The nanobody covers a stretch of β-sheet on 4a-hydroxytetrahydrobiopterin dehydratase, along with an adjoining loop and part of a helix. This surface mixes exposed hydrophobic side chains with acidic and basic ones. Everything said here about structure and binding comes from computed predictions, not measurements.

Target sequence: MAASDRPAALTPEDAYRALKAHPAWIVERDRIHRDLRFGSFTAAMEFVNRVAAVAESVGHHPNVRLHEWCFVELEIYSHVSGGLTARDVELATAIDAIIDERPPT

Starting nanobody: DVQLQESGGGLVQAGGSLRLSCAASGSIDSFDSMGWWRQAPGKEREFVARISASGYPRLADSVKGRFTISIDSAENTLALQMNRLKPEDTAVYYCFAVTKDQYWGQGTQVTVSS

A model of the two together, with the target as the first chain:
């Protein structure tokens, strides 16, 4: 992990403020979660693959759990900072952009 | 347009139990997640519990083993069973529901006396 990949933790106030634009992310102390469901296993897998591509591009990776064929849980946190960081918010923002591109079901 | 209404708050002695309910105006199955936050006077709000559309619960460490979150599909309500209550559980409890937006109830007061 490069030194530039270890930003300082945000204060709880700053984390809350940054995540107001992303209200589907649930803040749980030092990490954030997004729960999603899809109409098919292939749609869920396609979403996970797009998330993977974005994660590689930004250099920050979520935990991903695809379960019950159509549910995806995402968890984002920073390993070494002791709290949420700007990189966590950046990744959440990029993932929300993927979600917002989906056609309405 | 989602409306959430909490009920079941009140005053209870330490060691006691209380069950909160949250009624939703639309089908509870339409949300990706529902849950509870709480806020004590002079403190920041604190995550308590959530349950995803898959039915899988997540609870804060401070309440694991004491609180249970569940969905009653027949009543279209979210519930929080709170057992072995402690004075530090005293707070206003807010129901929330999440899709692409977050929706919050008005809150219900829980007071745990020593």
């Amino acid at each position: 992990m490069a030194a530039s990949d270890r930003p300082a933790a945000l204060t709880p106030e700053d984390a809350y403020r940054a995540l107001k634009a992303h209200p589907a992310w649930i803040v749980e102390r030092d990490r954030i979660h997004r729960d999603l469901r899809f109409g098919s296993f292939t749609a869920a897998m396609e979403f996970v693959n797009r998330v993977a591509a974005v994660a590689e591009s930004v250099g920050h990776h979520p935990n991903v759990r695809l379960h019950e064929w159509c549910f995806v849980e995402l968890e984002i946190y920073s390993h070494v900072s002791g709290g949420l960081t700007a990189r966590d918010v950046e990744l959440a923002t990029a993932i929300d952009a993927i979600i917002d591109e989906r056609p309405p079901t | 347009d989602v409306q959430l209404q909490e009920s079941g708050g009140g005053l209870v002695q330490a060691g006691g139990s209380l069950r909160l309910s949250c009624a939703a105006s639309g089908s509870i199955d339409s949300f990706d997640s529902m849950g509870w936050w709480r806020q004590a006077p002079g403190k920041e709000r604190e995550f308590v519990a959530r349950i995803s559309a898959s039915g899988y619960p997540r609870l804060a460490d401070s309440v694991k083993g004491r609180f249970t979150i569940s969905i009653d599909s027949a009543e279209n309500t979210l519930a929080l069973q709170m057992n072995r209550l402690k004075p530090e559980d005293t707070a206003v409890y807010y129901c929330f529901a999440v899709t692409k937006d977050q929706y919050w109830g008005q809150g219900t007061q829980v007071t745990v006396s020593s």

Numbering is sequential along each chain, not an antibody scheme. At the outset, the backbones of binder Asp29 and Phe31 in CDR1 hydrogen-bond to target Arg37. In CDR2, binder Arg50 pairs with target Glu28 and Asp35, while in CDR3, binder Phe96 and Val98 rest on target Ile26. Each design is built from and compared with the template, the best binder so far.

## Design 1: Phe31 and Asp32

With leucine in place of Phe31 and phenylalanine in place of Asp32, the modelled interface deteriorates sharply. In the template, the Phe31 backbone bonds to target Arg37, and Asp32 only grazes target Asp35 and Arg37. The variant cannot be placed reliably, and the substitutions' effects cannot be separated.

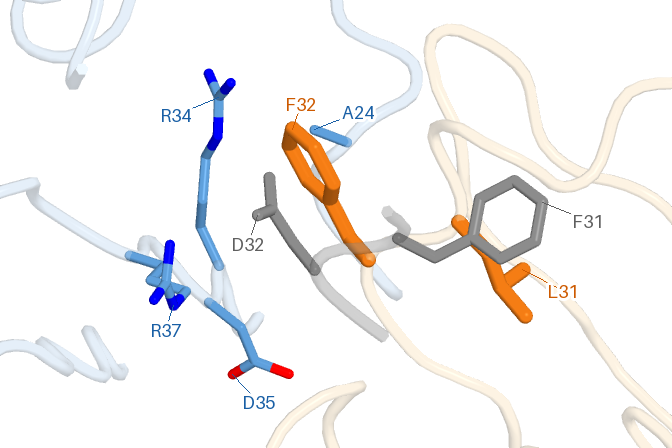
Leucine in place of Phe31 and phenylalanine in place of Asp32, with old side chains gray, new ones orange and target residues, including Asp35 and Arg37, blue. Here and below, any dashes link polar atoms that lie close in one sampled model; the description keeps to bonds found in a majority of the models.

## Design 2: Asp32 and Ser52

With asparagine in place of both Asp32 and Ser52, the nanobody is predicted to bind better and becomes the template. Asn32 lies against target Asp35 and hydrogen-bonds to its backbone, while Asn52 trades serine's contact with Asp35 for a hydrogen bond to target His67. Removing a negative charge beside an acid plausibly helps, though neither substitution is tested alone.

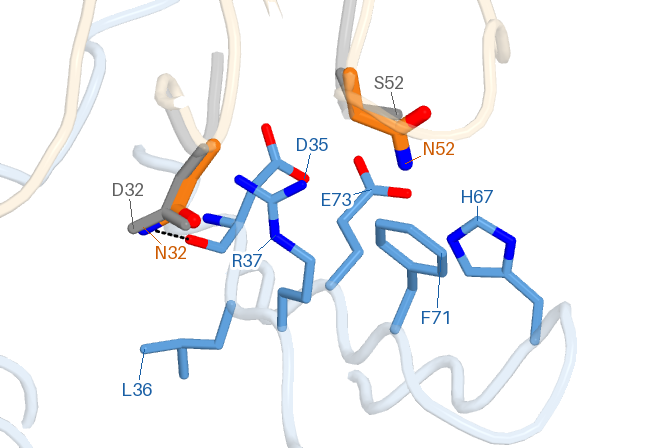
Asparagine in place of Asp32 and Ser52, near target Asp35, Arg37 and His67.

## Design 3: Asn32

Phenylalanine in place of Asn32 makes predicted binding much worse. No dependable pose emerges, but a bulky ring cannot reproduce an amide's hydrogen bond to the target Asp35 backbone. The same ring may have hurt design 1.

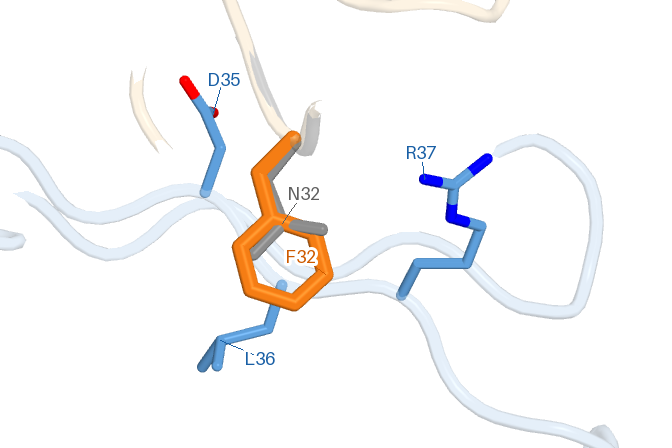
Phenylalanine in place of Asn32, overlaid on the template's pose beside target Asp35, Leu36 and Arg37.

## Design 4: Ser54 and Asp101

Glutamate in place of Ser54 and alanine in place of Asp101 give a far poorer modelled interface. Ser54 had rested on target Phe71, while Asp101 scarcely reached target Pro23. With two changes and no trustworthy pose, the cause stays open.

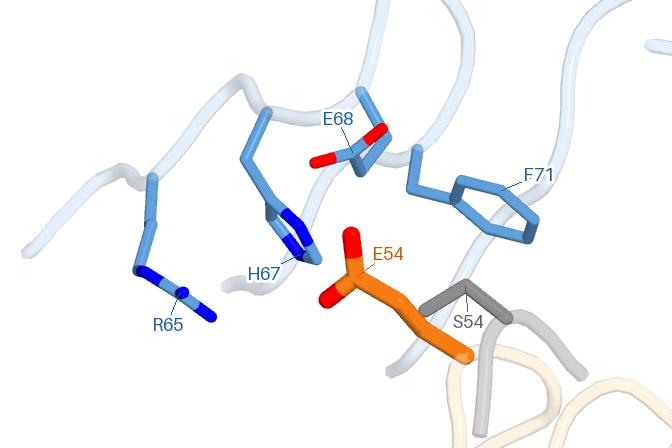
Glutamate in place of Ser54, near target His67, Glu68 and Phe71.

## Design 5: Arg50

With isoleucine in place of Arg50, the design is predicted to bind far worse. The arginine lies across target Ile26, Glu28 and His33, hydrogen-bonds to His33, and forms salt bridges with Glu28, Asp35 and Glu73. Isoleucine can supply none of those polar interactions, and the variant has no reliable pose.

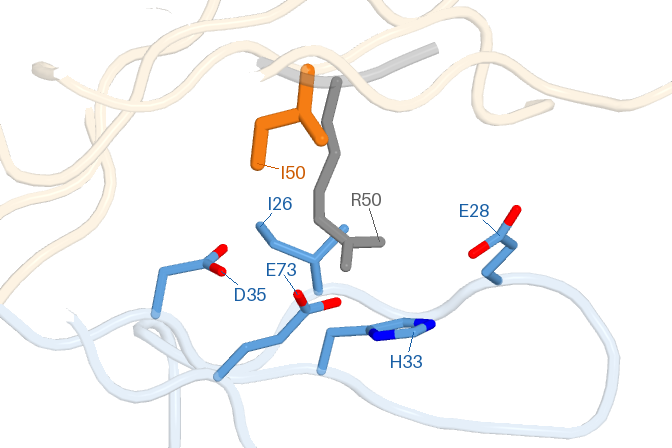
Isoleucine in place of Arg50, among target Ile26, Glu28, His33, Asp35 and Glu73.

## Design 6: Arg50

Lysine in place of Arg50 also makes the modelled interface deteriorate severely, leaving the pose uncertain. Positive charge alone appears insufficient. Arginine's flat guanidinium group can engage several partners at once, which lysine's single amine probably cannot match.

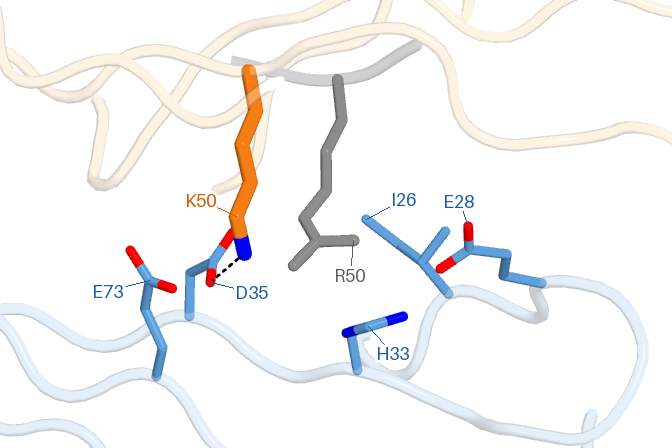
Lysine in place of Arg50, among target Glu28, His33, Asp35 and Glu73.

## Design 7: Asn52

With histidine in place of Asn52, predicted binding is much worse. The hydrogen bond to target His67 gives way to one with Asp35, and the ring touches target Asp35, His67 and Phe71. Binder Tyr56 gains a bond to target Arg65, but binder Arg45 leaves target Tyr16. The larger ring may shift how the nanobody sits.

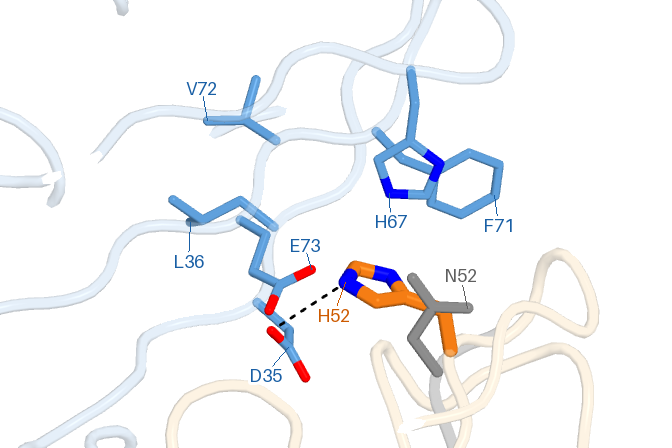
Histidine in place of Asn52, near target Asp35, His67 and Phe71.

## Design 8: Ser33 and Val98

Tryptophan in place of Ser33, together with leucine in place of Val98, greatly weakens the modelled interface. Ser33 had fitted against target Asp35, and Val98 against target Ala24 and Ile26. Either larger replacement could cause crowding, but no reliable pose is available to show it.

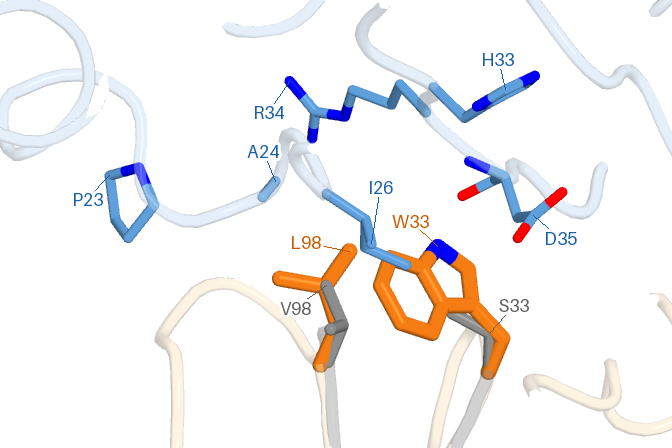
Tryptophan in place of Ser33 and leucine in place of Val98, overlaid on the template's pose near target Ala24, Ile26 and Asp35.

## Design 9: Tyr56

With arginine in place of Tyr56, the modelled interface improves greatly, and this becomes the template. Arginine keeps tyrosine's packing against target Arg65 and His67 and adds packing and a salt bridge with Glu73, apparently outweighing the nearby positive charge of Arg65.

Its neighbours change partners too. Binder Asn52 now bonds to target Asp35 and Glu73 instead of His67, and binder Arg58 moves its salt bridge from target Glu73 to Glu28.

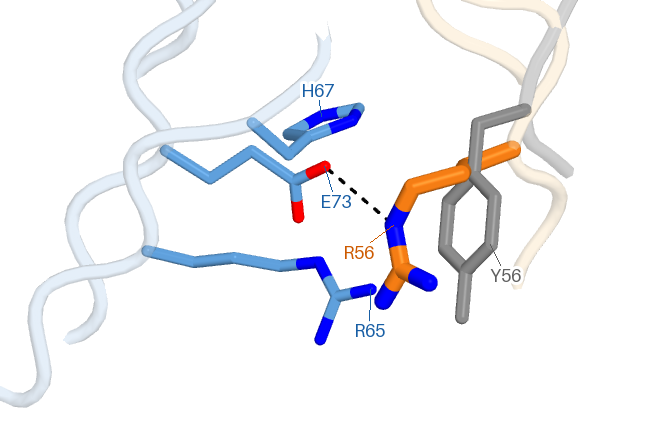
Arginine in place of Tyr56, beside target Arg65, His67 and Glu73.

## Design 10: Arg56

Lysine in place of Arg56 yields a nanobody predicted to bind worse. The salt bridge to target Glu73 survives, but the packing against target Arg65, His67 and Glu73 goes, as does binder Asn52's bond to target Asp35. Shape seems to matter alongside charge.

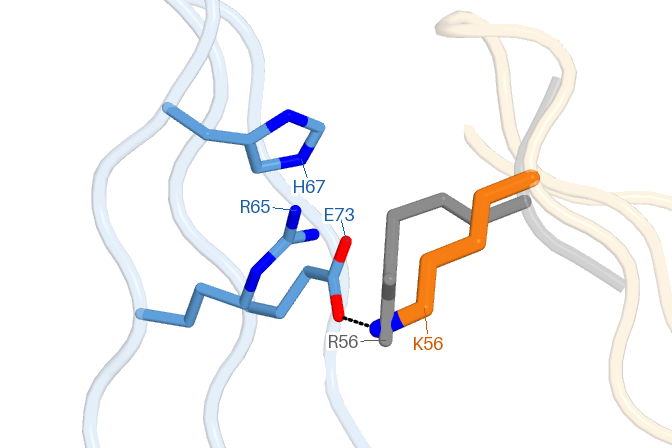
Lysine in place of Arg56, beside target Arg65, His67 and Glu73.

## Design 11: Val98

With tyrosine in place of Val98, the modelled interface deteriorates badly. Tyrosine still touches target Ala24 and bonds to Arg34, but gives up Ile26. Binder Trp37 shifts from target Tyr16 to Ile26, and binder Asn32 and Asn52 lose interactions with target Asp35. Compact valine probably fits this hydrophobic spot better.

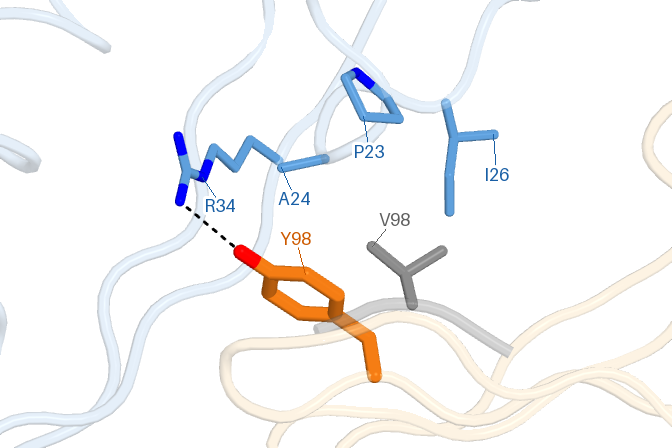
Tyrosine in place of Val98, near target Ala24, Ile26 and Arg34.

## Design 12: Lys100

Asparagine in place of Lys100 improves the modelled interface and is carried into the template. Lysine only brushes target Pro23 and Ala24, whereas asparagine hydrogen-bonds to target Arg34. A neutral amide is plausibly a better neighbour for that arginine than another positive charge.

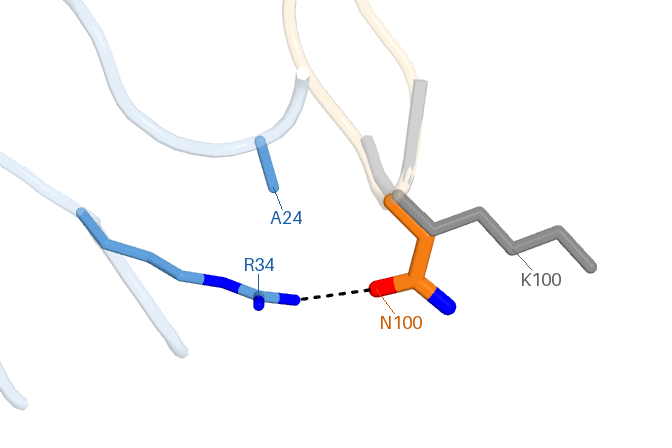
Asparagine in place of Lys100, near target Ala24 and Arg34.

## Design 13: Asn100

Tyrosine in place of Asn100 leaves predicted binding essentially unchanged, so asparagine stays. The bond to target Arg34 is exchanged for contact with target Pro104, and the two may roughly balance.

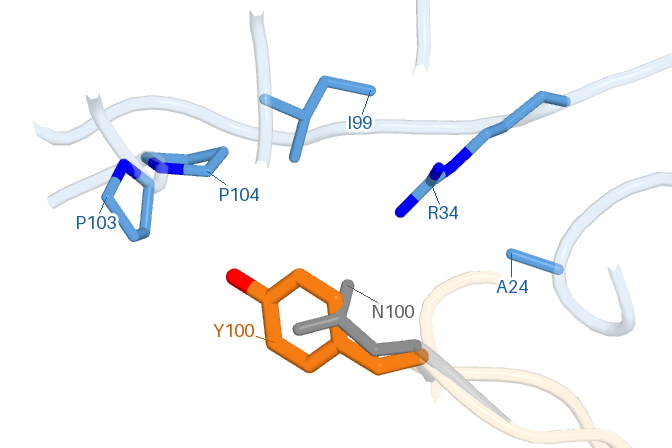
Tyrosine in place of Asn100, with target Arg34, Pro103 and Pro104.

## Design 14: Phe96

With leucine in place of Phe96, the design is predicted to bind much worse. Phenylalanine reaches target Ile26, while the smaller leucine makes no lasting contact. Binder Trp37 moves from target Val27 onto Ile26, and binder Phe31 and Asn32 lose their bonds to target Arg37 and Asp35. The ring may therefore help seat the whole nanobody.

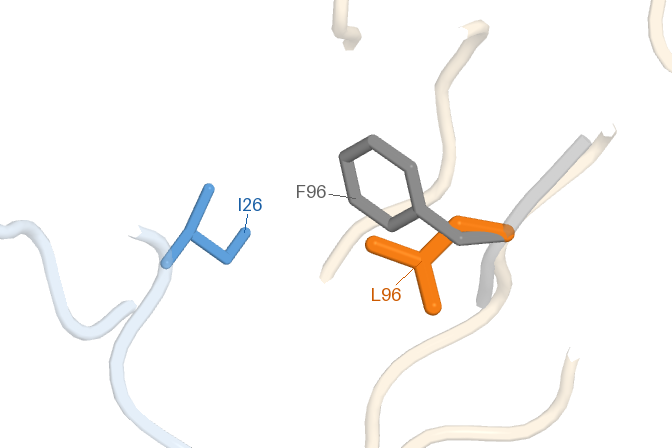
Leucine in place of Phe96, beside target Ile26.

## Design 15: Arg56

Serine in place of Arg56 worsens predicted binding. It hydrogen-bonds to target Arg65 and Glu73 but lacks arginine's packing and salt bridge. Among other shifts, binder Ser33 gains a bond to target Asp35 as binder Asn32 loses its own. The new bonds apparently do not compensate.

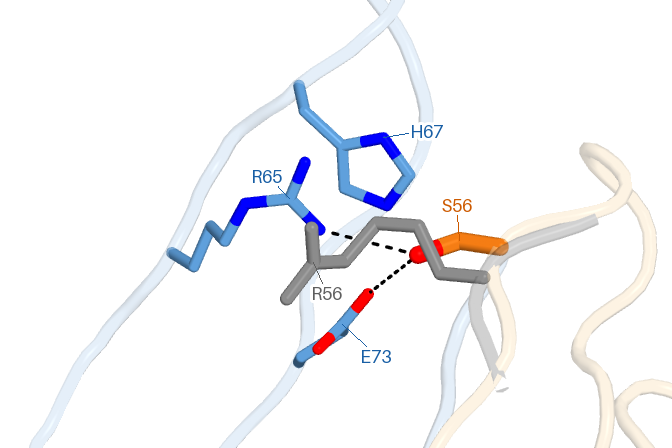
Serine in place of Arg56, beside target Arg65, His67 and Glu73.

## Design 16: Arg58 and Asn100

With valine in place of Arg58 and serine in place of Asn100, the modelled interface deteriorates. Valine removes a positive charge near target Arg31 but forfeits the salt bridge to Glu28, and serine loses the bond to target Arg34. Either loss could be responsible.

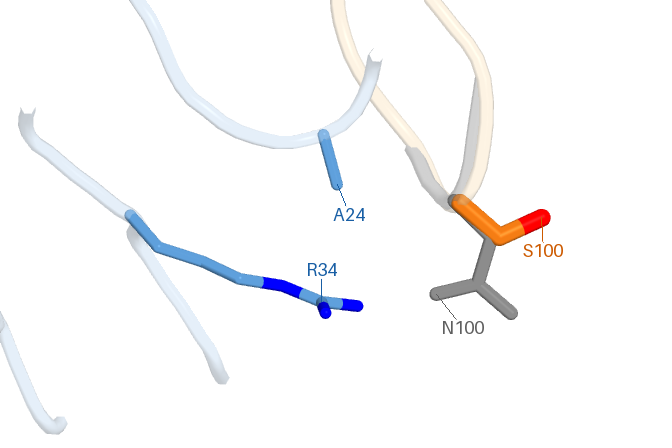
Serine in place of Asn100, near target Ala24 and Arg34.

## Design 17: Asn52

Arginine in place of Asn52 gives a design predicted to bind far worse. Hydrogen bonds to target Asp35 and Glu73 become salt bridges, so the local contacts do not explain the drop. As with histidine here, a framework contact with target Tyr16 disappears, this time from binder Trp37, hinting that bulk displaces the nanobody.

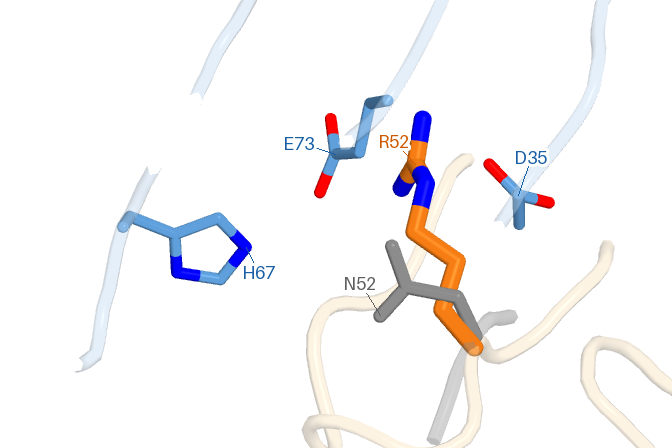
Arginine in place of Asn52, near target Asp35, His67 and Glu73.

## The resulting nanobody

Design 12 is the best overall and is predicted to bind far better than the start, with a confidently modelled interface. It carries asparagine in place of Asp32, Ser52 and Lys100, and arginine in place of Tyr56.

Final sequence: DVQLQESGGGLVQAGGSLRLSCAASGSIDSFNSMGWWRQAPGKEREFVARINASGRPRLADSVKGRFTISIDSAENTLALQMNRLKPEDTAVYYCFAVTNDQYWGQGTQVTVSS

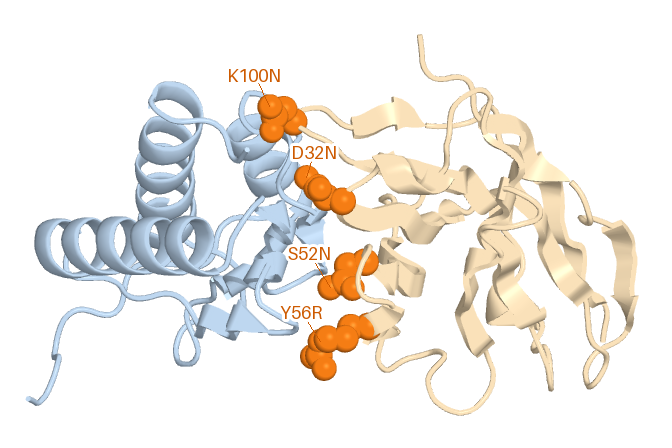
The final complex, with the target pale blue, the binder pale orange and the substituted side chains as orange spheres.

The predictions favor arginine at binder positions 50 and 56, where it both packs and pairs with the target's acids, chiefly Glu28 and Glu73. Binder Arg58 may contribute too. Around target Asp35, they favor compact, neutral hydrogen-bonding residues, namely binder Asn32 and Asn52, beside the CDR1 backbone bonds to target Arg37. Target Ile26 is best covered by binder Phe96 and Val98, while binder position 100 accepts asparagine or tyrosine.

They argue against replacing Arg50 or Arg56, even with lysine, against shrinking Phe96, and against bulky side chains at binder positions 32, 52 and 98, even when these offer a new hydrogen bond or salt bridge.